User: The target is a SnoaL-like domain-containing protein from Flavobacteriales.

Target sequence: MNLPVIILELLKAQADFDSKAYSECFSDTALVYDENEIHKGPDEIMKWNEKTNKMYQTQLEVLEFATSNTTNILTTKGTGTFEGSPIVLKYHFELKDGKINSLKITA

Starting nanobody, numbered sequentially along the chain: QVQLVESGGGLVQSGDSLRLSCTASGRIKRFLIMGWYRQAPGKRRELVADINFLGNTNYADSVKGRFTISRDNTKDTVYLQMNSLKPEDTAVYYCNALYGSSGEQYWGKGTQVTVSS

Backbone model:
């Protein structure tokens, strides 16, 4: 399983709960779609990740990585303090110029 | 400042085993990818094996089934178990570590492995 380096860096940032490093993986115009909310750009993404890290302390185990046309889908098992843990989460990435341009998280 | 320190090289006979280790010291921790490259006289440096912080590995075709890479993230140490060594494995082996997506790479000074027939 060969992950793009930027996705590997995102996973390291999440494992460290390092929201600054997490946000730096995204392009200036990136969008994150999570729980029917949209977070626009690195500053909002950082604040969202910081809040969810504090709330849930989510750890991710990579189960599968697949590519289809322009979409990269990372399937994970997320473990945290949220109700229903552990849960399978799918990370749908669009990558541009070595950065994440779009991320959608689905259950 | 990051230093990569290799150990475990030496002179061995064909069919023998060696284990290389490489430890990163300094302020930078938890590298994304650590690995080994080798360079024989008159040849270009080539990837032997690498391993990311999740444990996923890559091997050169020439070493698959004979070499095993492993890593201890708590010690920032990478190991290369080299079994069934052949004279063509003779080279200087260099430790390599990649810190971030911006391409920050660090190299060790290398350790000599010589396999005699």
């Amino acid at each position: 399983m060969n992950l793009p380096v930027i996705i590997l860096e995102l996973l390291k940032a999440q494992a460290d709960f390092d929201s600054k490093a997490y946000s730096e993986c995204f392009s200036d115009t990136a969008l994150v779609y999570d729980e029917n909310e949209i977070h626009k750009g690195p500053d909002e993404i950082m604040k969202w990740n910081e809040k969810t890290n504090k709330m849930y302390q989510t750890q991710l185990e990579v189960l599968e990585f697949a590519t289809s046309n322009t979409t990269n889908i990372l399937t994970t098992k997320g473990t945290g303090t949220f109700e229903g843990s552990p849960i399978v989460l799918k990370y749908h990435f669009e990558l541009k110029d070595g950065k994440i341009n779009s991320l959608k998280i689905t259950a | 400042q990051v230093q990569l320190v290799e150990s475990g090289g030496g002179l061995v006979q064909s069919g023998d085993s060696l284990r290389l280790s490489c430890t990163a010291s300094g302020r930078i921790k938890r590298f994304l990818i650590m690995g080994w490259y080798r360079q024989a006289p008159g040849k270009r440096r080539e990837l032997v094996a690498d391993i990311n912080f999740l444990g996923n590995t890559n091997y050169a075709d020439s070493v698959k089934g004979r070499f095993t890479i492993s890593r201890d993230n708590t010690k920032d140490t990478v190991y290369l178990q080299m079994n069934s060594l052949k004279p063509e494995d003779t080279a200087v082996y260099y430790c390599n570590a990649l810190y971030g997506s911006s391409g920050e790479q660090y190299w060790g000074k290398g350790t000599q492995v010589t396999v005699s027939s």

Model: None of these binders has been made or tested, so every structure and binding effect is a prediction.

User: K to F at position 29 and R to F at position 30: good idea or bad idea for binding?

Model: Bad idea; predicted binding drops sharply. In the binder's CDR1, K29 grazes the target's K12, while R30 rests against K12 and forms a salt bridge with the target's D16. The variant has no reliable pose. Two aromatic rings may suit this charged patch poorly, but their effects can't be separated.

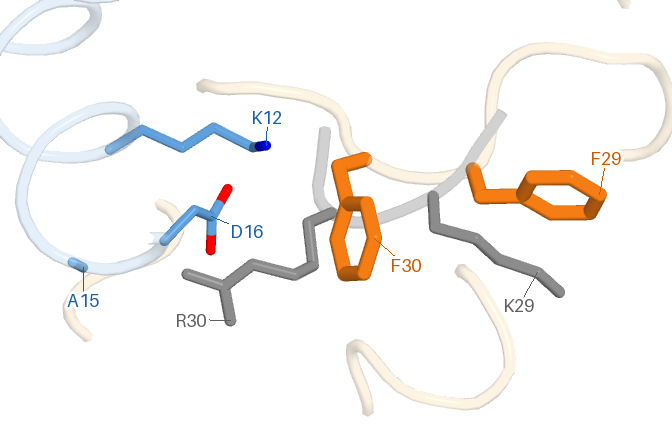
Positions 29 and 30 mutated to F near the target's K12, A15 and D16, with old side chains gray, new ones orange and target residues blue. The close-ups each come from a single predicted structure, whose polar contacts are dashed; the text counts only contacts that most of the models share.

User: What happens to binding if we go with L to I at position 32?

Model: It is predicted to weaken. L32 in CDR1 lies against the target's E9 and K12. I32 keeps both and adds the target's L8, but the binder loses its R30 salt bridge to D16 and a hydrogen bond from S101 to E9. Branching closer to the backbone may nudge those partners out of line.

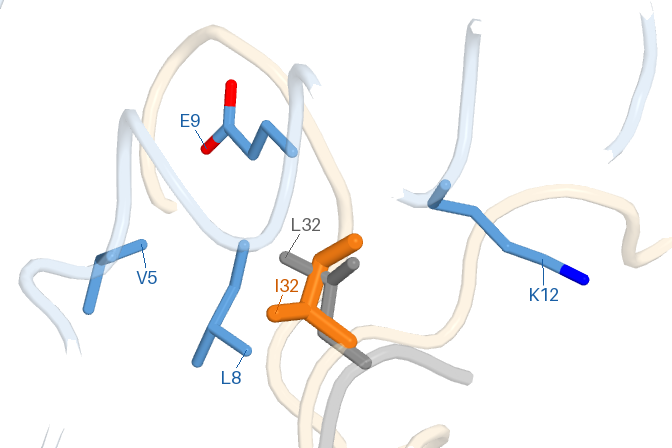
L to I at position 32, with the target's V5, L8, E9 and K12.

User: Does F to L at position 53 give the target a stronger partner than the current lead?

Model: No, a much weaker one is predicted. F53 in CDR2 covers the target's L8, L11 and K12, whereas the leucine variant cannot be placed with confidence. Leucine is also hydrophobic, so the ring's broad, flat surface probably matters.

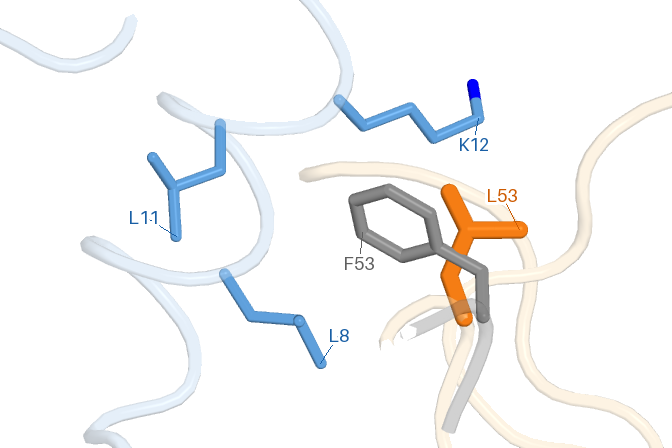
F to L at position 53, overlaid on the earlier pose with the target's L8, L11 and K12.

User: Is G to N at position 100 a good idea?

Model: Good idea; predicted affinity rises, and this becomes the current lead. G100 in CDR3 only brushes the target's E9, and N100 brushes V5 as well. Such faint contacts hardly explain the gain, though replacing flexible glycine may steady the loop.

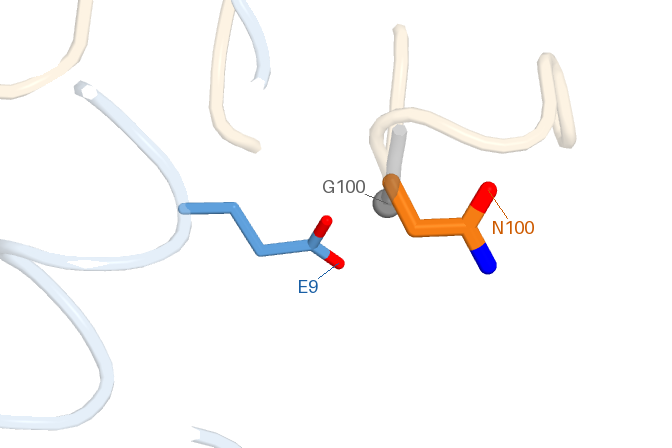
G to N at position 100, with the target's E9.

User: What happens with F to W at position 53?

Model: Modelled binding improves, so W53 joins N100 in the current lead. Like phenylalanine, tryptophan lies against the target's L11 and K12, but it also reaches A15 and hydrogen-bonds to the backbone of L8. The gain plausibly comes from a larger ring covering more helix, with an NH donor that phenylalanine lacks.

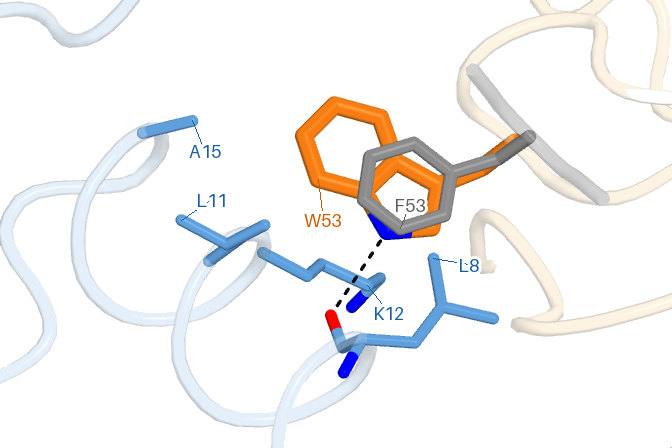
F to W at position 53, with the target's L8, L11, K12 and A15.

User: Does N to V at position 100 make a stronger partner?

Model: No, a far weaker one in the predictions. N100 touches the target's E9 only lightly, yet with valine no dependable pose emerges. The contacts don't account for this. Perhaps the loop needs a backbone shape that glycine and asparagine adopt more easily than branched valine.

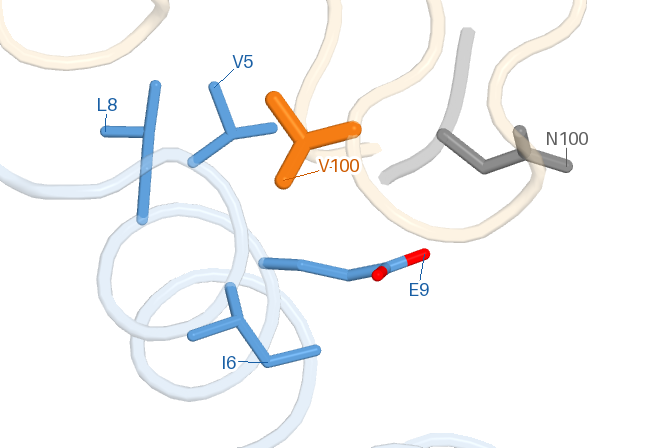
N to V at position 100, overlaid on the earlier pose with the target's V5, I6, L8 and E9.

User: L to R at position 32 with L to F at position 54: good or bad?

Model: Bad; expected binding falls steeply. The binder's L32 sits against the target's E9 and K12, and L54 in CDR2 against L8. With both replaced, the pose is uncertain. Arginine could pair with E9 but also be repelled by K12, and phenylalanine may crowd L8. Either mutation could be responsible.

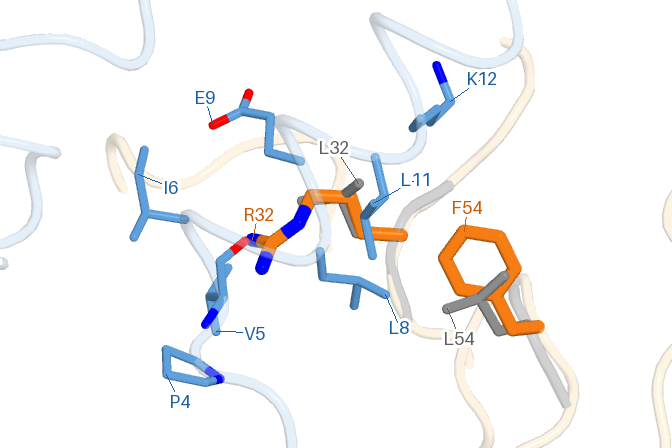
L to R at position 32 and L to F at position 54, overlaid on the earlier pose near the target's V5, L8, E9 and K12.

User: What if we go with L to Y at position 54 and S to L at position 101?

Model: Predicted binding gets much weaker, with no trustworthy pose. In the current lead, L54 contacts the target's L8, while S101 in CDR3 nestles against V5 and I6 and hydrogen-bonds to E9 through both backbone and side chain. Leucine removes that hydroxyl and tyrosine adds bulk, so both are plausible causes.

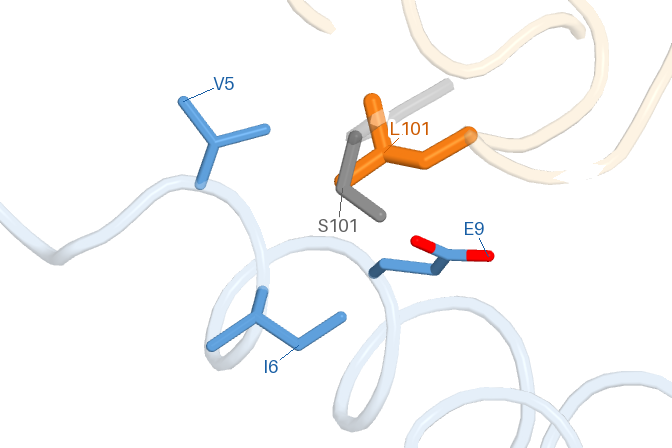
S to L at position 101, with the target's V5, I6 and E9.

User: Does I to L at position 33 give a stronger partner than the current lead?

Model: No, a much weaker one is expected. I33 in CDR1 presses against the target's L8, while L33 keeps no consistent contact with the target. The two side chains are the same size, which suggests that the fit depends on where the branch sits.

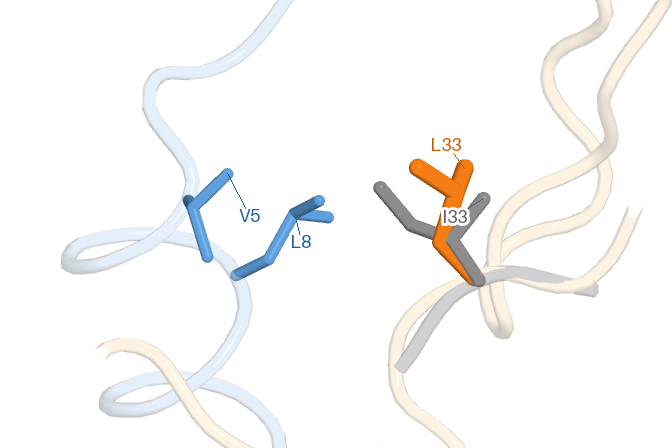
I to L at position 33, with the target's V5 and L8.

User: Is R to H at position 30 good or bad for binding?

Model: Neither, really. Predicted binding holds steady, and the current lead stays. R30 hydrogen-bonds through its backbone to the target's K12 and forms a salt bridge with D16, whereas H30 merely skims K12. The bridge therefore seems dispensable, as ion pairs exposed to water often are.

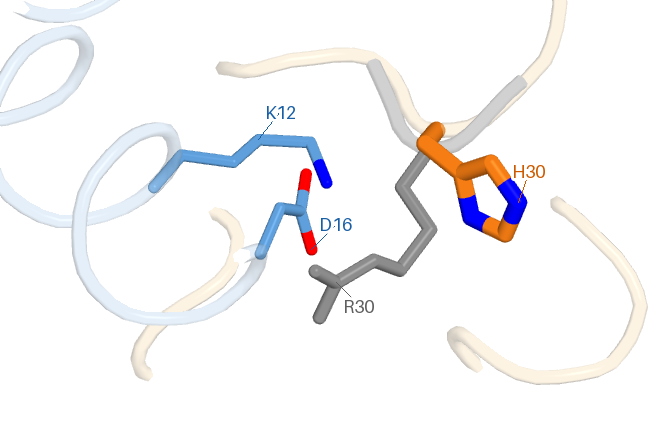
R to H at position 30, with the target's K12 and D16.

User: What happens with R to N at position 30 and S to G at position 101?

Model: Computed binding weakens greatly. N30 gives up the bonds to the target's K12 and D16, leaving a light touch on K12. G101 keeps the backbone hydrogen bond to E9 but loses the side-chain one, along with the contacts to V5 and I6. Since histidine at position 30 sheds the same bonds harmlessly, losing serine is the likelier cause, though it isn't tested alone.

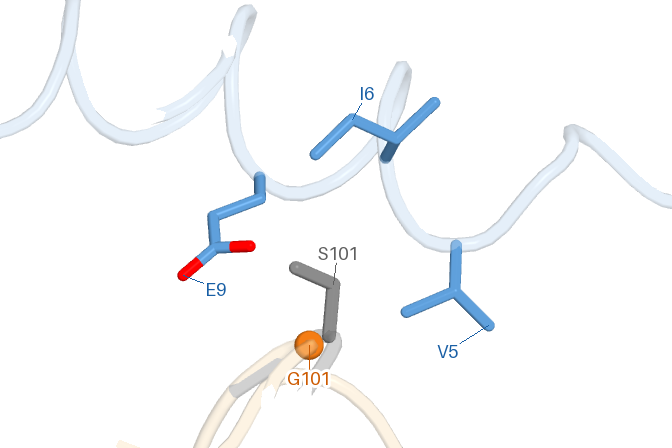
S to G at position 101, with the target's V5, I6 and E9.

User: Do R to Q at position 30 and N to F at position 56 make a stronger partner?

Model: Yes, a stronger one is predicted, and both mutations enter the current lead. Q30 trades arginine's bonds to the target's K12 and D16 for slight contact with K12, and the binder's S101 loses its contact with V5. In CDR2, N56 hardly reaches the target's M1, but F56 settles against it. An aromatic ring suits methionine's nonpolar side chain and could explain the gain, although neither mutation can be credited separately.

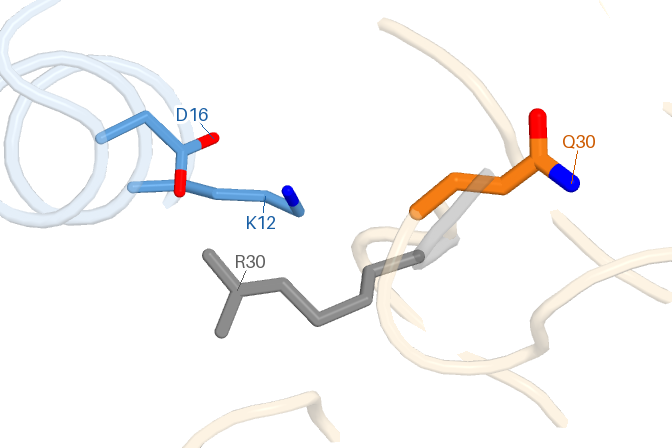
R to Q at position 30, with the target's K12 and D16.

User: N to D at position 100: good idea or bad idea?

Model: Bad idea; predicted binding drops. Neutral N100 just grazes the target's E9, while D100 puts a negative charge close to that glutamate. The two side chains have nearly the same shape, so repulsion is the likely explanation.

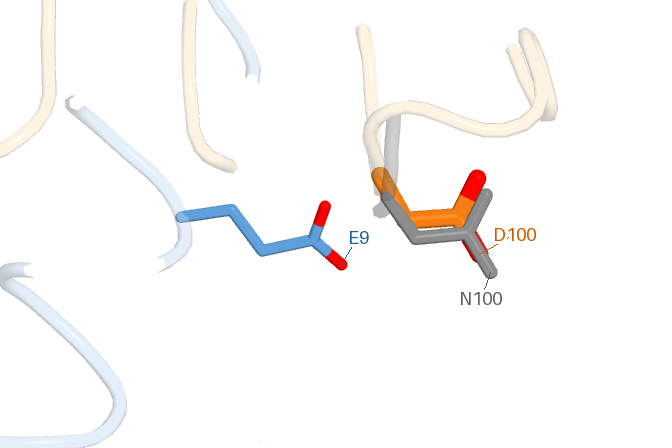
N to D at position 100, with the target's E9.

User: What happens with F to D at position 31 and W to R at position 53?

Model: Modelled binding falls a long way, leaving no convincing pose. F31 in CDR1 has only marginal contact with the target's K12, but W53 spans L8, L11, K12 and A15 and bonds to L8's backbone. Replacing that ring with a positive charge beside K12 probably hurts, and the aspartate may contribute too.

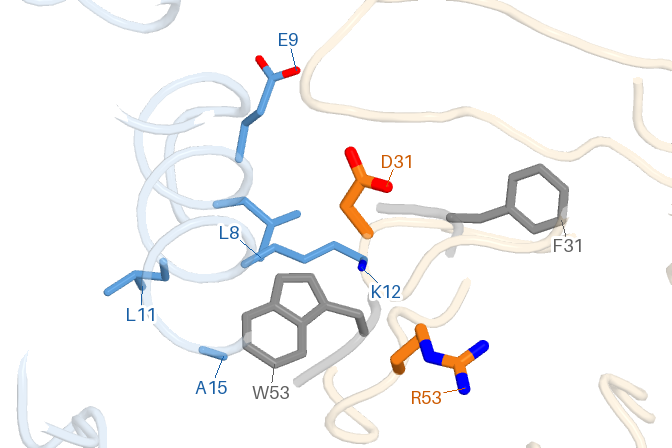
F to D at position 31 and W to R at position 53, overlaid on the earlier pose with the target's L8, E9, L11, K12 and A15.

User: Do K to V at position 29 and L to Y at position 54 give a stronger partner?

Model: No, a far weaker one is predicted, and its placement is unreliable. In the current lead, K29's backbone hydrogen-bonds to the target's K12, and L54 lightly touches L3, L8, L11 and V62. All three variants with an aromatic ring at position 54 fare badly, hinting at limited room, but each carries a second mutation.

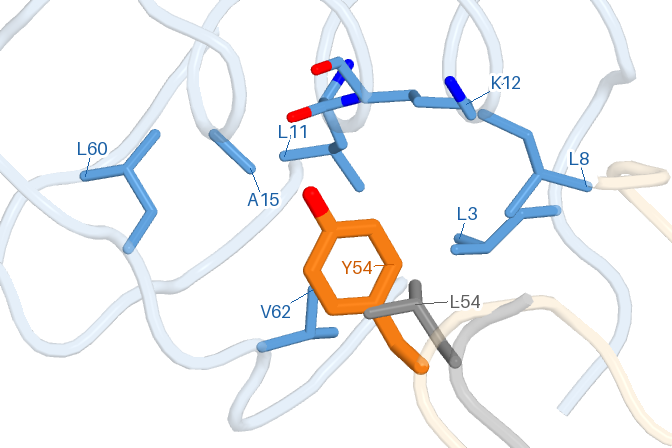
L to Y at position 54, with target residues including L3, L8, L11 and V62.

User: Is K to R at position 29 good or bad?

Model: Neither; expected binding is about level, so K29 stays. R29 keeps the backbone hydrogen bond to the target's K12 and gains a salt bridge with D16, but its positive charge also comes close to K12's. Attraction and repulsion may cancel.

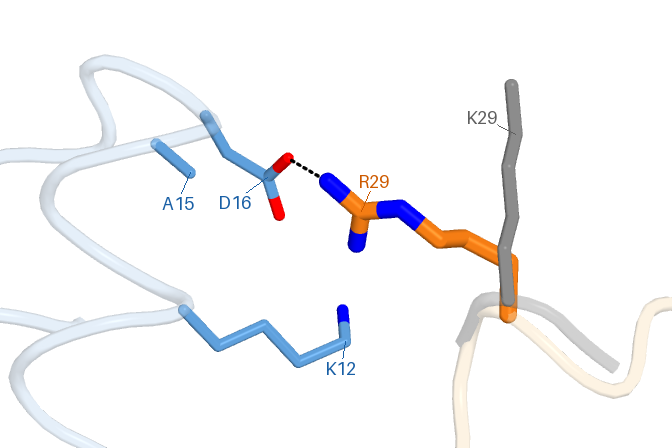
K to R at position 29, with the target's K12, A15 and D16.

User: What happens with N to T at position 58?

Model: Nothing really; predicted binding is roughly unchanged, and N58 stays. This CDR2 residue only brushes the target's N2 in the current lead, and T58 makes no lasting contact. That interaction appears to contribute little.

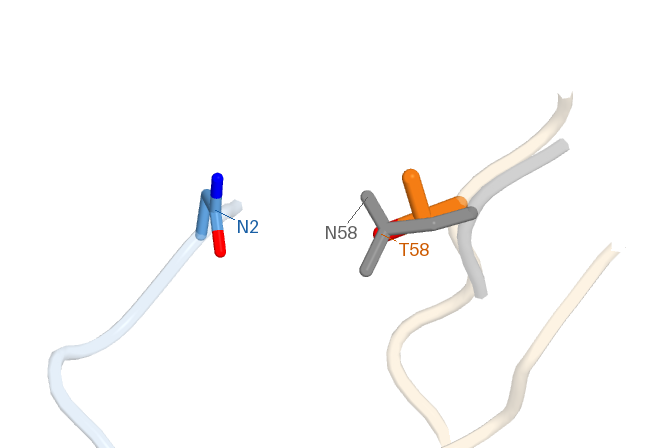
N to T at position 58, with the target's N2.

User: Which design comes out best overall?

Model: The one carrying Q30, W53, F56 and N100. It is predicted to bind far better than the starting nanobody, with a confidently modelled interface.

Its sequence is: QVQLVESGGGLVQSGDSLRLSCTASGRIKQFLIMGWYRQAPGKRRELVADINWLGFTNYADSVKGRFTISRDNTKDTVYLQMNSLKPEDTAVYYCNALYNSSGEQYWGKGTQVTVSS

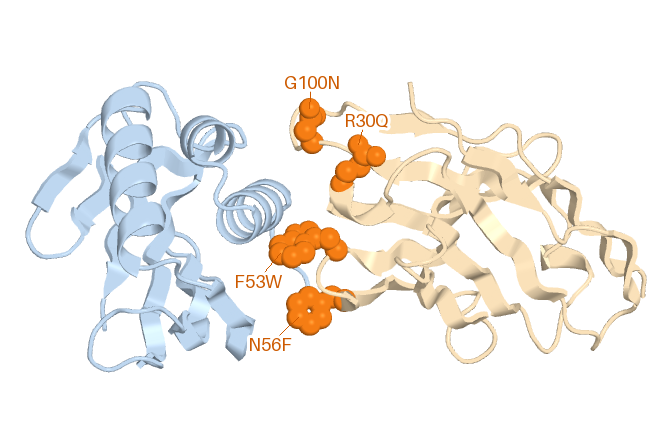
The final complex, with the target pale blue, the binder pale orange and side chains that differ from the start as orange spheres.

User: What does this target want from a binder?

Model: The predictions favor a close fit along the target's helix from V5 to A15. Binder position 53 does best with tryptophan, which covers L8, L11, K12 and A15 and donates a hydrogen bond. The binder's I33 and N52 also meet L8, and L32 lies against E9 and K12. Small, polar S101 touches I6 and bonds twice to E9, and K29's backbone holds K12. Position 100 prefers neutral asparagine. F56 against the target's M1 is favored in combination with Q30, while salt bridges to D16 look optional.

The predictions argue against swapping leucine and isoleucine at positions 32 and 33, losing the ring at 53, and putting valine or a negative charge at 100. Aromatic rings at 54 and replacements for S101 also look risky, though that evidence comes only from paired mutations.